Designing a nanobody against a NIPSNAP domain protein

A glutamate, the only charged side chain at the site, sits on a helix among aromatic, aliphatic and glutamine residues. It belongs to our target, a NIPSNAP domain-containing protein from Chloroflexi bacterium RBG_13_60_13. All structures and binding outcomes here come from computer modelling, not from measurement.

Target sequence: MALFITNTVRIKSGHAQEYLAWVPKIIPIYEKYGVKFHGAFQAAAGEGGTAVYLVSMRDFAAYEDAIQKMQADTAFQAAQKEGGNHIDGNVIQLLVPLPGSAMQ

Starting nanobody: QVQLVESGGGLVQVGGSLRLSCVVSGSFFGFLKMGWYRQAPGKRREMVADIFYDDSIKYAGSVKGRFTISRDNAKKTSYLQMNNVKPEDTGVYYCRLLAFGIYWGQGTQVTVSS

In silico complex, binder last:
């Protein structure tokens, strides 16, 4: 069963350019650990200055393995810290598909 | 911060029973799986039982039919019922949680005596 993950990020005021320049750098590193990107979105209305990501892992075992490897990867941790300098916070949700969802 | 605290370990006679508990505290908003692992002296830590978010369960072959994992969501607690214990069940039992990360308890000693 696939695991889906949403991450809603609040971008620091005045940091949008730096944050957006950082995003392409981190995506390949996540993909190295088996993260599949379904979408990355910027809020056009609603809570301004936010970005929303939808990603998935093949299964729970792949997610567990990725967490362990990313925690040991100092290059990944450094890149994640760089992105963190441009955000005020984030909310992550771990999701499983409902019956009938097109994404399974 | 999520914390896991095991209890219920101790001395138990061969063929006896023991119930371990693991209470989750802190900022806890659910899990993908919760489980019990054990480590005998000089051995690797091994899976004993896992219970998943949907209540599906997996057991190690060595404990199947003797041990039962369960949970109480209201109490944020996982239980391991150990029946018909054997000397090879001796070790430190650790609670483990997979959620936003991997979390471990400090462990509780189980000693099976003849």
């Amino acid at each position: 069963m696939a695991l889906f993950i949403t991450n809603t990020v609040r971008i620091k005021s005045g940091h949008a350019q730096e944050y957006l320049a950082w995003v392409p750098k981190i995506i390949p590193i996540y993909e190295k650990y088996g993260v599949k990107f379904h979408g990355a979105f910027q809020a056009a209305a609603g809570e301004g200055g936010t970005a929303v990501y939808l990603v998935s892992m093949r299964d729970f075992a792949a997610y567990e393995d990725a967490i362990q490897k990313m925690q040991a990867d100092t290059a990944f941790q450094a890149a994640q810290k760089e992105g963190g300098n441009h955000i005020d916070g984030n909310v992550i949700q771990l999701l499983v598909p409902l019956p009938g969802s097109a994404m399974q | 911060q999520v914390q896991l605290v095991e209890s219920g370990g101790g001395l138990v006679q061969v063929g006896g029973s023991l119930r371990l508990s693991c209470v989750v505290s802190g900022s806890f908003f659910g899990f993908l799986k919760m489980g019990w692992y054990r480590q005998a002296p000089g051995k690797r830590r091994e899976m004993v039982a896992d219970i998943f978010y949907d209540d599906s369960i997996k057991y190690a072959g060595s404990v199947k039919g003797r041990f039962t994992i369960s949970r109480d969501n209201a109490k944020k607690t996982s239980y391991l019922q150990m029946n018909n214990v054997k000397p090879e069940d001796t070790g430190v039992y650790y609670c483990r949680l997979l959620a936003f990360g991997i979390y471990w308890g400090q462990g509780t000693q189980v000693t099976v005596s003849s």

Numbering runs sequentially along each chain, with no antibody scheme. The target's glutamate is Glu64, and its helical neighbours are Phe60, Tyr63, Ile67, Gln68 and Gln71. Strands contribute Leu3, Ile92 and Leu94, and loops add Met1 and Val96.

The nanobody starts with all three binding loops engaged: Leu32 and Lys33 in CDR1, Phe52 and Tyr53 in CDR2, and Arg96, Leu98, Ala99, Phe100 and Ile102 in CDR3. Each mutant is made from, and compared with, the best design so far, called the working design. Mutations are always in the nanobody, and the residues they touch are the target's.

1. Leu32 goes to Glu and Phe52 to Leu. Leu32 rests against Leu3, Phe60, Tyr63 and Leu94, while Phe52 touches Phe60. The mutant is a far poorer predicted binder and is dropped. It has no reliable modelled position on the target. A carboxylate in so greasy a patch is probably costly, but the two mutations cannot be judged separately.

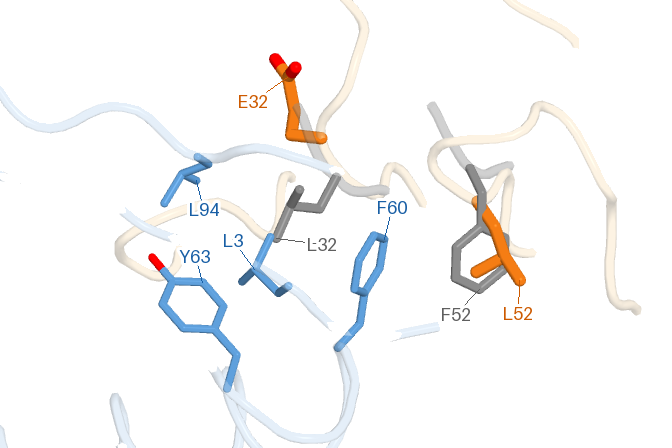
Leu32 to Glu and Phe52 to Leu, laid onto the earlier pose near Leu3, Phe60, Tyr63 and Leu94, with old side chains gray, new ones orange and target residues blue. Only one of the repeated predictions is pictured each time, with dashes for its possible hydrogen bonds; only those that persist from model to model count as bonds in the text.

2. Ala99, whose backbone hydrogen-bonds to Tyr63, becomes Leu. This is a better predicted binder and becomes the working design. The hydrogen bond remains, while the nanobody's Phe52 loses its contact with Phe60. The contacts do not explain the gain, though the larger side chain may shelter some nonpolar surface near the target's Leu94.

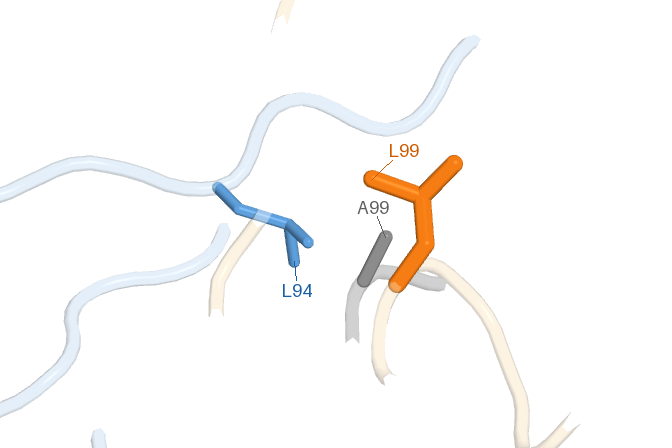
Ala99 to Leu, with the target's Leu94.

3. Ile102, which in the working design lies against Ile67 and Gln68, becomes His. The result is a much poorer predicted binder, and Ile stays. No dependable pose emerges. A flat, polar imidazole may fit this face of the helix less well than a branched hydrocarbon.

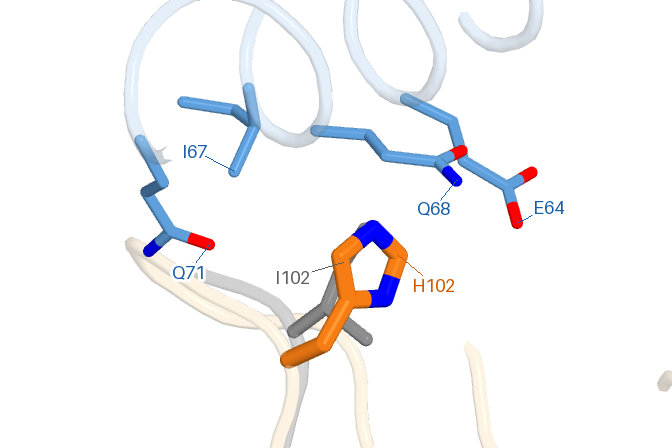
Ile102 to His, with the target's Glu64, Ile67, Gln68 and Gln71.

4. Leu99 to Gly removes the side chain from the residue that bonds to Tyr63. That makes a poorer predicted binder, so Leu is retained. The backbone bond survives, and the nanobody's Phe52 touches Phe60 again. Since Gly, Ala and Leu all make this bond, Leu's advantage presumably lies in its bulk or in how it restrains the loop.

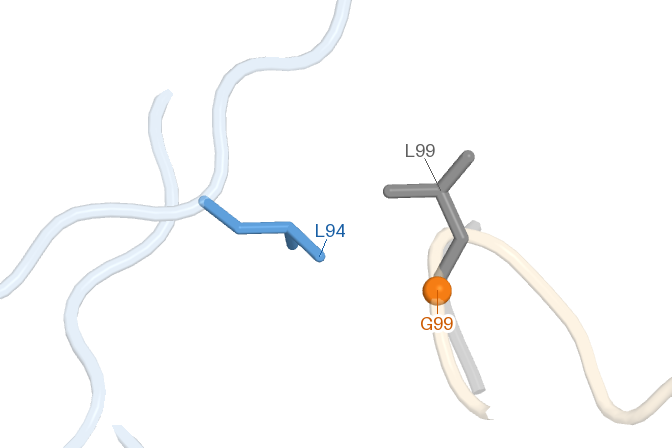
Leu99 to Gly, with the target's Leu94.

5. Gly101, which only grazes Tyr63 and Ile67, becomes Leu. The mutant is set aside as a poorer predicted binder. Leu101 reaches Gln71, and the backbone of the nanobody's Phe100 gains a hydrogen bond to Tyr63. These additions leave the loss unexplained, and show that more contacts need not mean a better design.

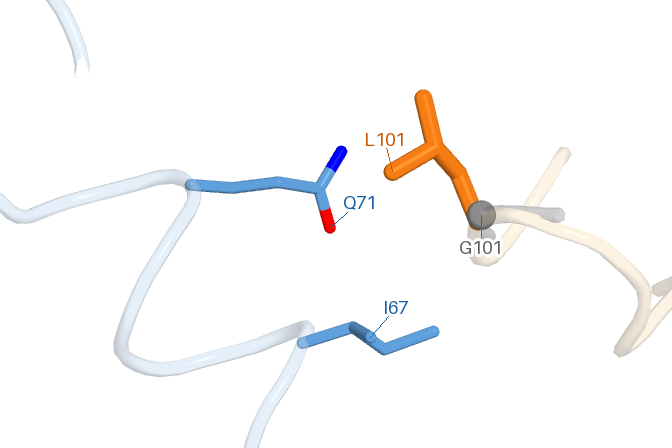
Gly101 to Leu, with the target's Ile67 and Gln71.

6. Leu98, nestled against Tyr63 and Glu64, becomes Lys. We get a far poorer predicted binder and keep Leu. The model cannot place this mutant with confidence. Although Glu64 offers an opposite charge, the position probably needs nonpolar packing, and burying an amino group there would strip it of water.

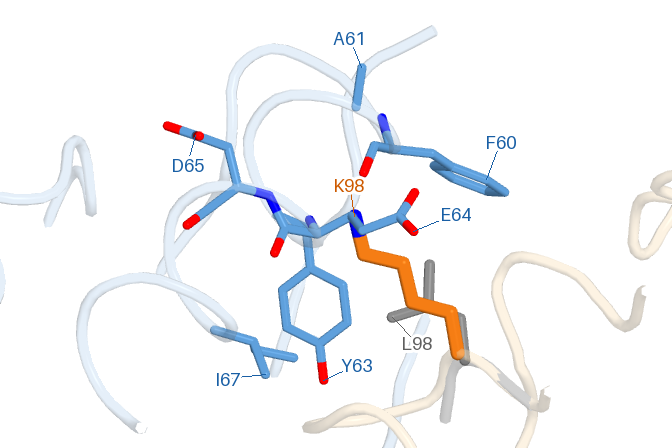
Leu98 to Lys, laid onto the earlier pose near the target's Phe60, Tyr63, Glu64 and Ile67.

7. Arg96 to Lys alters a residue that forms a salt bridge with Glu64. The mutant is an equally good predicted binder, or nearly so, and the working design keeps Arg. Lys makes the same bridge, and the nanobody's Ile102 adds a contact with Glu64. Either positive group appears to serve.

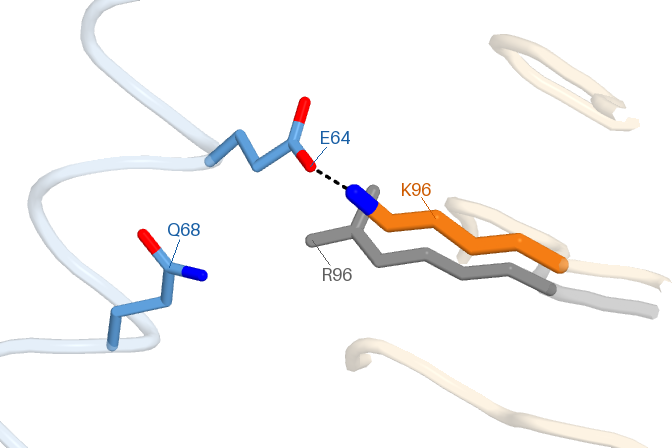
Arg96 to Lys, with the target's Glu64 and Gln68.

8. Leu32, in its patch of Leu3, Phe60, Tyr63 and Leu94, becomes Ile. As a predicted binder this is about level with the working design, and it is not adopted. Ile touches only Phe60 and Leu94. The patch seems to accept either shape of hydrocarbon without needing every contact.

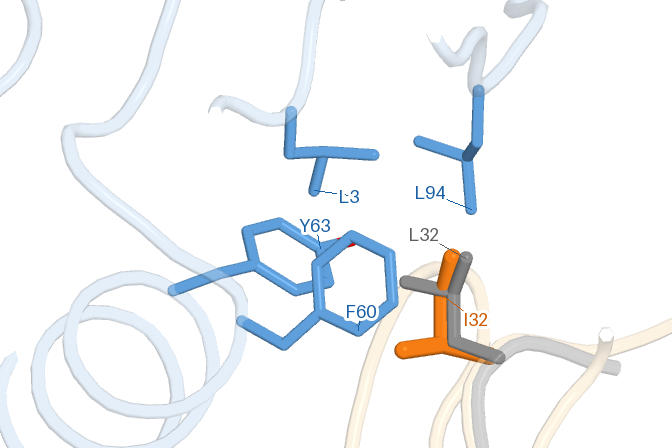
Leu32 to Ile, with the target's Leu3, Phe60, Tyr63 and Leu94.

9. Phe52, which by now has no consistent contact with the target, becomes Trp. A better predicted binder results, and it takes over as the working design. Trp52 lies against Phe60, and the backbone of the nanobody's Ile102 gains a hydrogen bond to Gln71. The larger indole ring probably spans a gap that the phenyl ring could not reliably close.

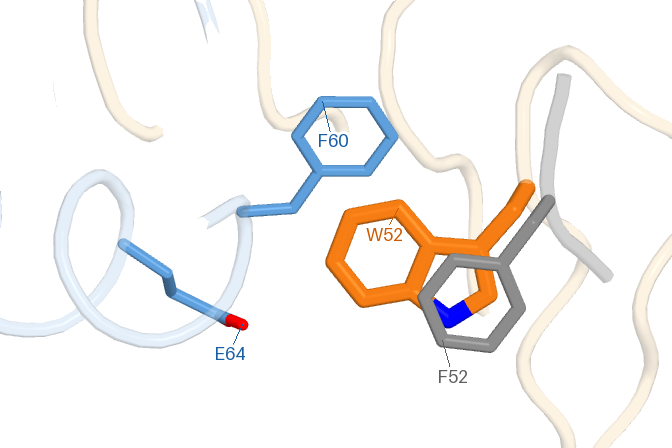
Phe52 to Trp, with the target's Phe60 and Glu64.

10. Gly30 in CDR1 goes to Asn, and Trp52 returns to Phe. Gly30 has no lasting contact, whereas Trp52 touches Phe60. The pair gives a poorer predicted binder and is discarded. Neither new residue holds a contact with the target. Given mutant 9, losing Trp could account for the decline, and the effect of Asn30 remains unclear.

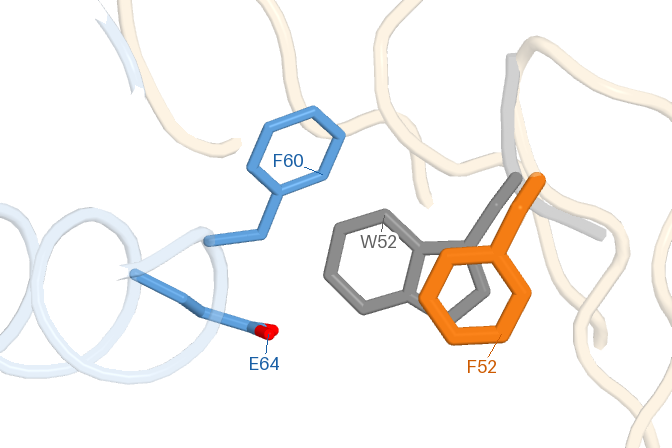
Trp52 to Phe, with the target's Phe60 and Glu64.

11. Leu99 and Ile102 both become Ala. Leu99 bonds to Tyr63, while Ile102 lies against Ile67 and Gln68 and bonds to Gln71. This is a much poorer predicted binder, and neither mutation is kept. Both backbone bonds persist, but the packing at position 102 disappears. Elsewhere in the nanobody, Arg96 gains packing against Glu64 and a hydrogen bond to Gln68, and Phe100 meets Leu94. These apparently cannot replace two hydrophobic side chains, though we cannot apportion the loss between them.

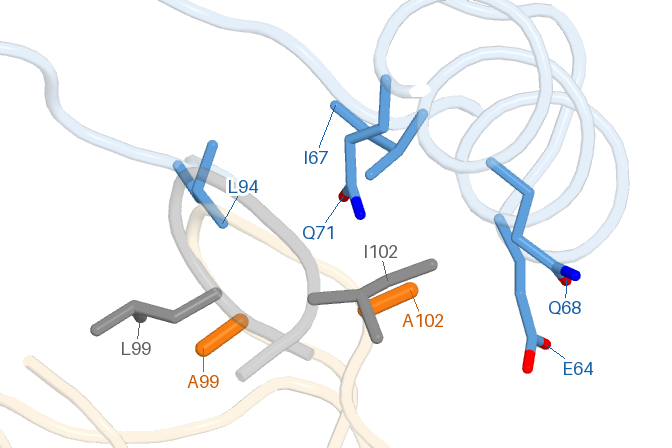
Leu99 to Ala and Ile102 to Ala, with the target's Glu64, Ile67, Gln68, Gln71 and Leu94.

12. Tyr53, which covers Phe60 and Val96, becomes Glu. The mutant proves a far poorer predicted binder, so Tyr remains. Glu53 still touches Phe60 but misses Val96. Within the nanobody, Ile102 loses its bond to Gln71 and Phe100 gains a backbone bond to Tyr63. The likely trouble is trading a broad ring for a charge beside nonpolar target residues.

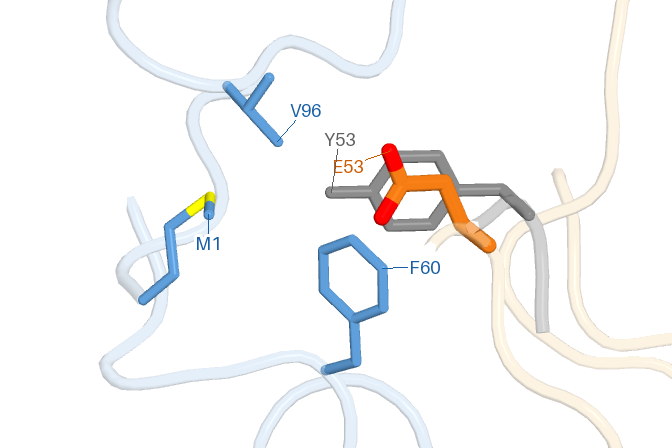
Tyr53 to Glu, with the target's Met1, Phe60 and Val96.

13. Leu99 goes to Ala and Ile102 to Gln, changing the residues that meet Tyr63 and the Ile67, Gln68 and Gln71 stretch, respectively. The outcome is a far poorer predicted binder, which is rejected. Its placement on the target is uncertain. As in mutant 11, two hydrophobic side chains are gone, and a polar amide at 102 does not seem to make up for them.

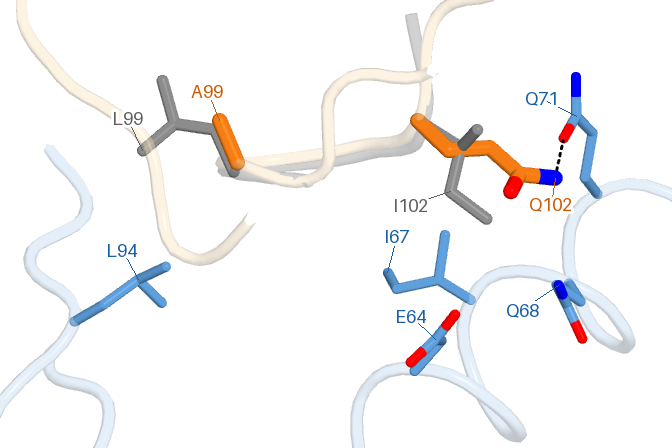
Leu99 to Ala and Ile102 to Gln, with the target's Glu64, Ile67, Gln68, Gln71 and Leu94.

14. Gly101, now brushing Tyr63, Ile67 and Gln71, becomes Lys. It is neither a clearly better nor a clearly poorer predicted binder, and Gly stays. Lys101 lies against Gln71, as Leu did, so there is evidently room for a side chain. A flexible, water-loving one may suit this edge better than Leu, although the two were tried in different working designs.

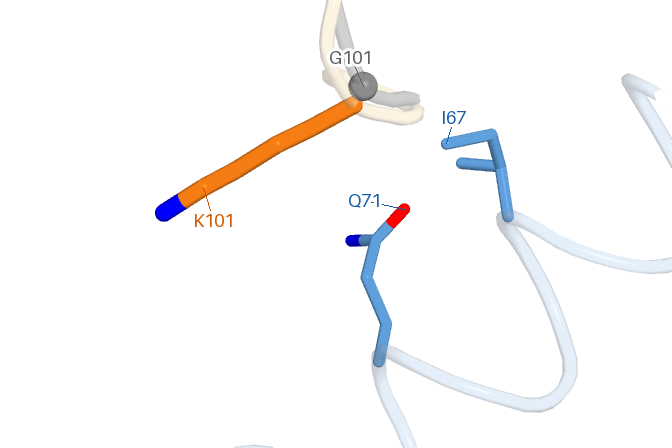
Gly101 to Lys, with the target's Ile67 and Gln71.

15. Trp52 goes to Gln and Leu99 to Asp. The former touches Phe60, and the latter bonds to Tyr63. Together they make a much poorer predicted binder, and both are dropped. The model finds no convincing arrangement for the complex. Two positions that gained from larger hydrophobic residues have turned polar, and either or both could be responsible.

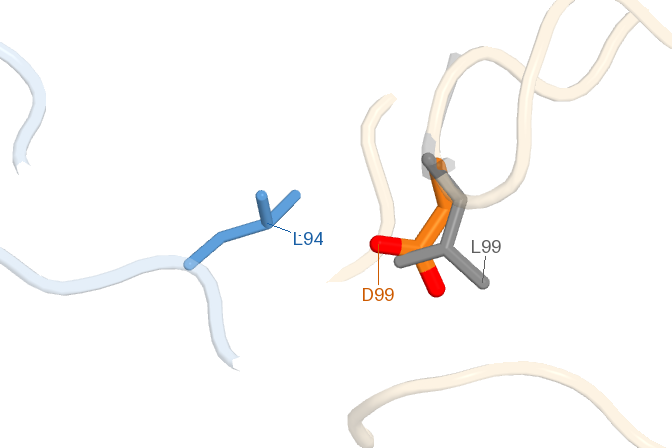
Leu99 to Asp, laid onto the earlier pose near the target's Leu94.

16. Phe28 goes to Asp and Phe29 to Asn, at CDR1 positions with no stable target contact. The mutant is a better predicted binder and becomes the working design. Neither new residue settles against the target. Elsewhere, the nanobody's Phe100 gains contact with Leu94 and its Tyr53 loses contact with Val96. The cause is unclear, and neither mutation can take sole credit, but polar residues may suit this part of the loop or subtly reshape it.

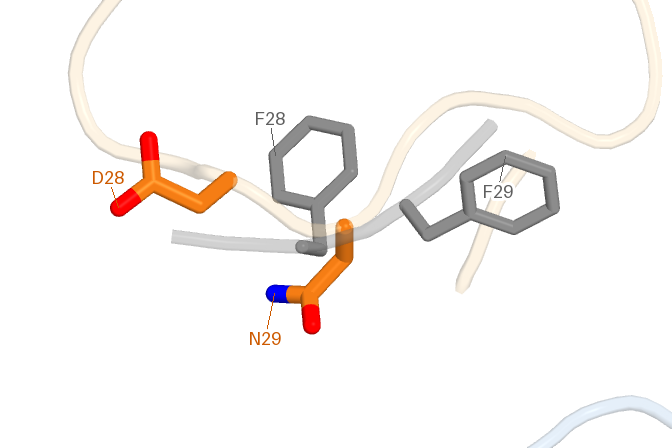
Phe28 to Asp and Phe29 to Asn, with no target residue close enough to draw.

The best design overall is mutant 16, a far better predicted binder than the start, with a confidently modelled interface. It carries Phe28 to Asp, Phe29 to Asn, Phe52 to Trp and Ala99 to Leu.

Final nanobody: QVQLVESGGGLVQVGGSLRLSCVVSGSDNGFLKMGWYRQAPGKRREMVADIWYDDSIKYAGSVKGRFTISRDNAKKTSYLQMNNVKPEDTGVYYCRLLLFGIYWGQGTQVTVSS

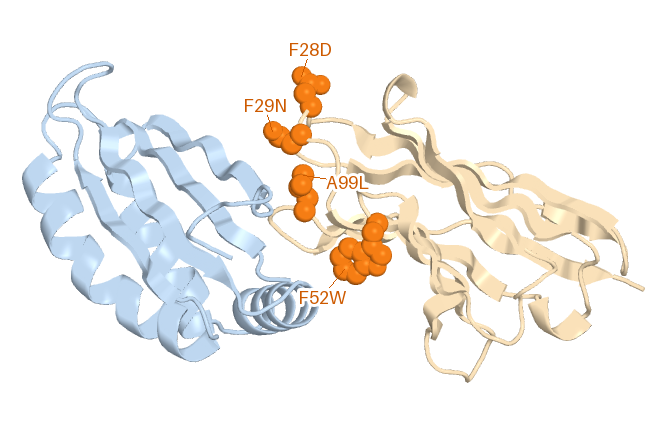
The final complex, with the target pale blue, the nanobody pale orange and the side chains that differ from the start as orange spheres.

What does this target want? The predictions favor hydrophobic packing around a charge pair. The nanobody's Lys33 and Arg96 form salt bridges with the target's Glu64, and Lys serves about equally at 96. Two aromatic residues, Trp52 and Tyr53, cover the target's Phe60. Leu or Ile at 32 meets the patch around the target's Leu94, and Phe100 lies against Ile92 and Leu94, though Phe100 and Lys33 were never varied.

Along the target's helix, the predictions favor aliphatic side chains: Leu98 against Tyr63 and Glu64, Leu99 with its backbone bonded to Tyr63, and Ile102 against Ile67 and Gln68. Away from the contacts, they favor Asp28 and Asn29 as a pair.

They disfavor charge at nanobody positions 53 and 98, His at 102, Leu at 101 and small residues at 99. Paired mutations also warn, less directly, against Glu at 32, Gln at 52, Asp at 99, and Ala or Gln at 102. Keep the modelled charges at the salt bridges or the edges, and the packing positions hydrophobic.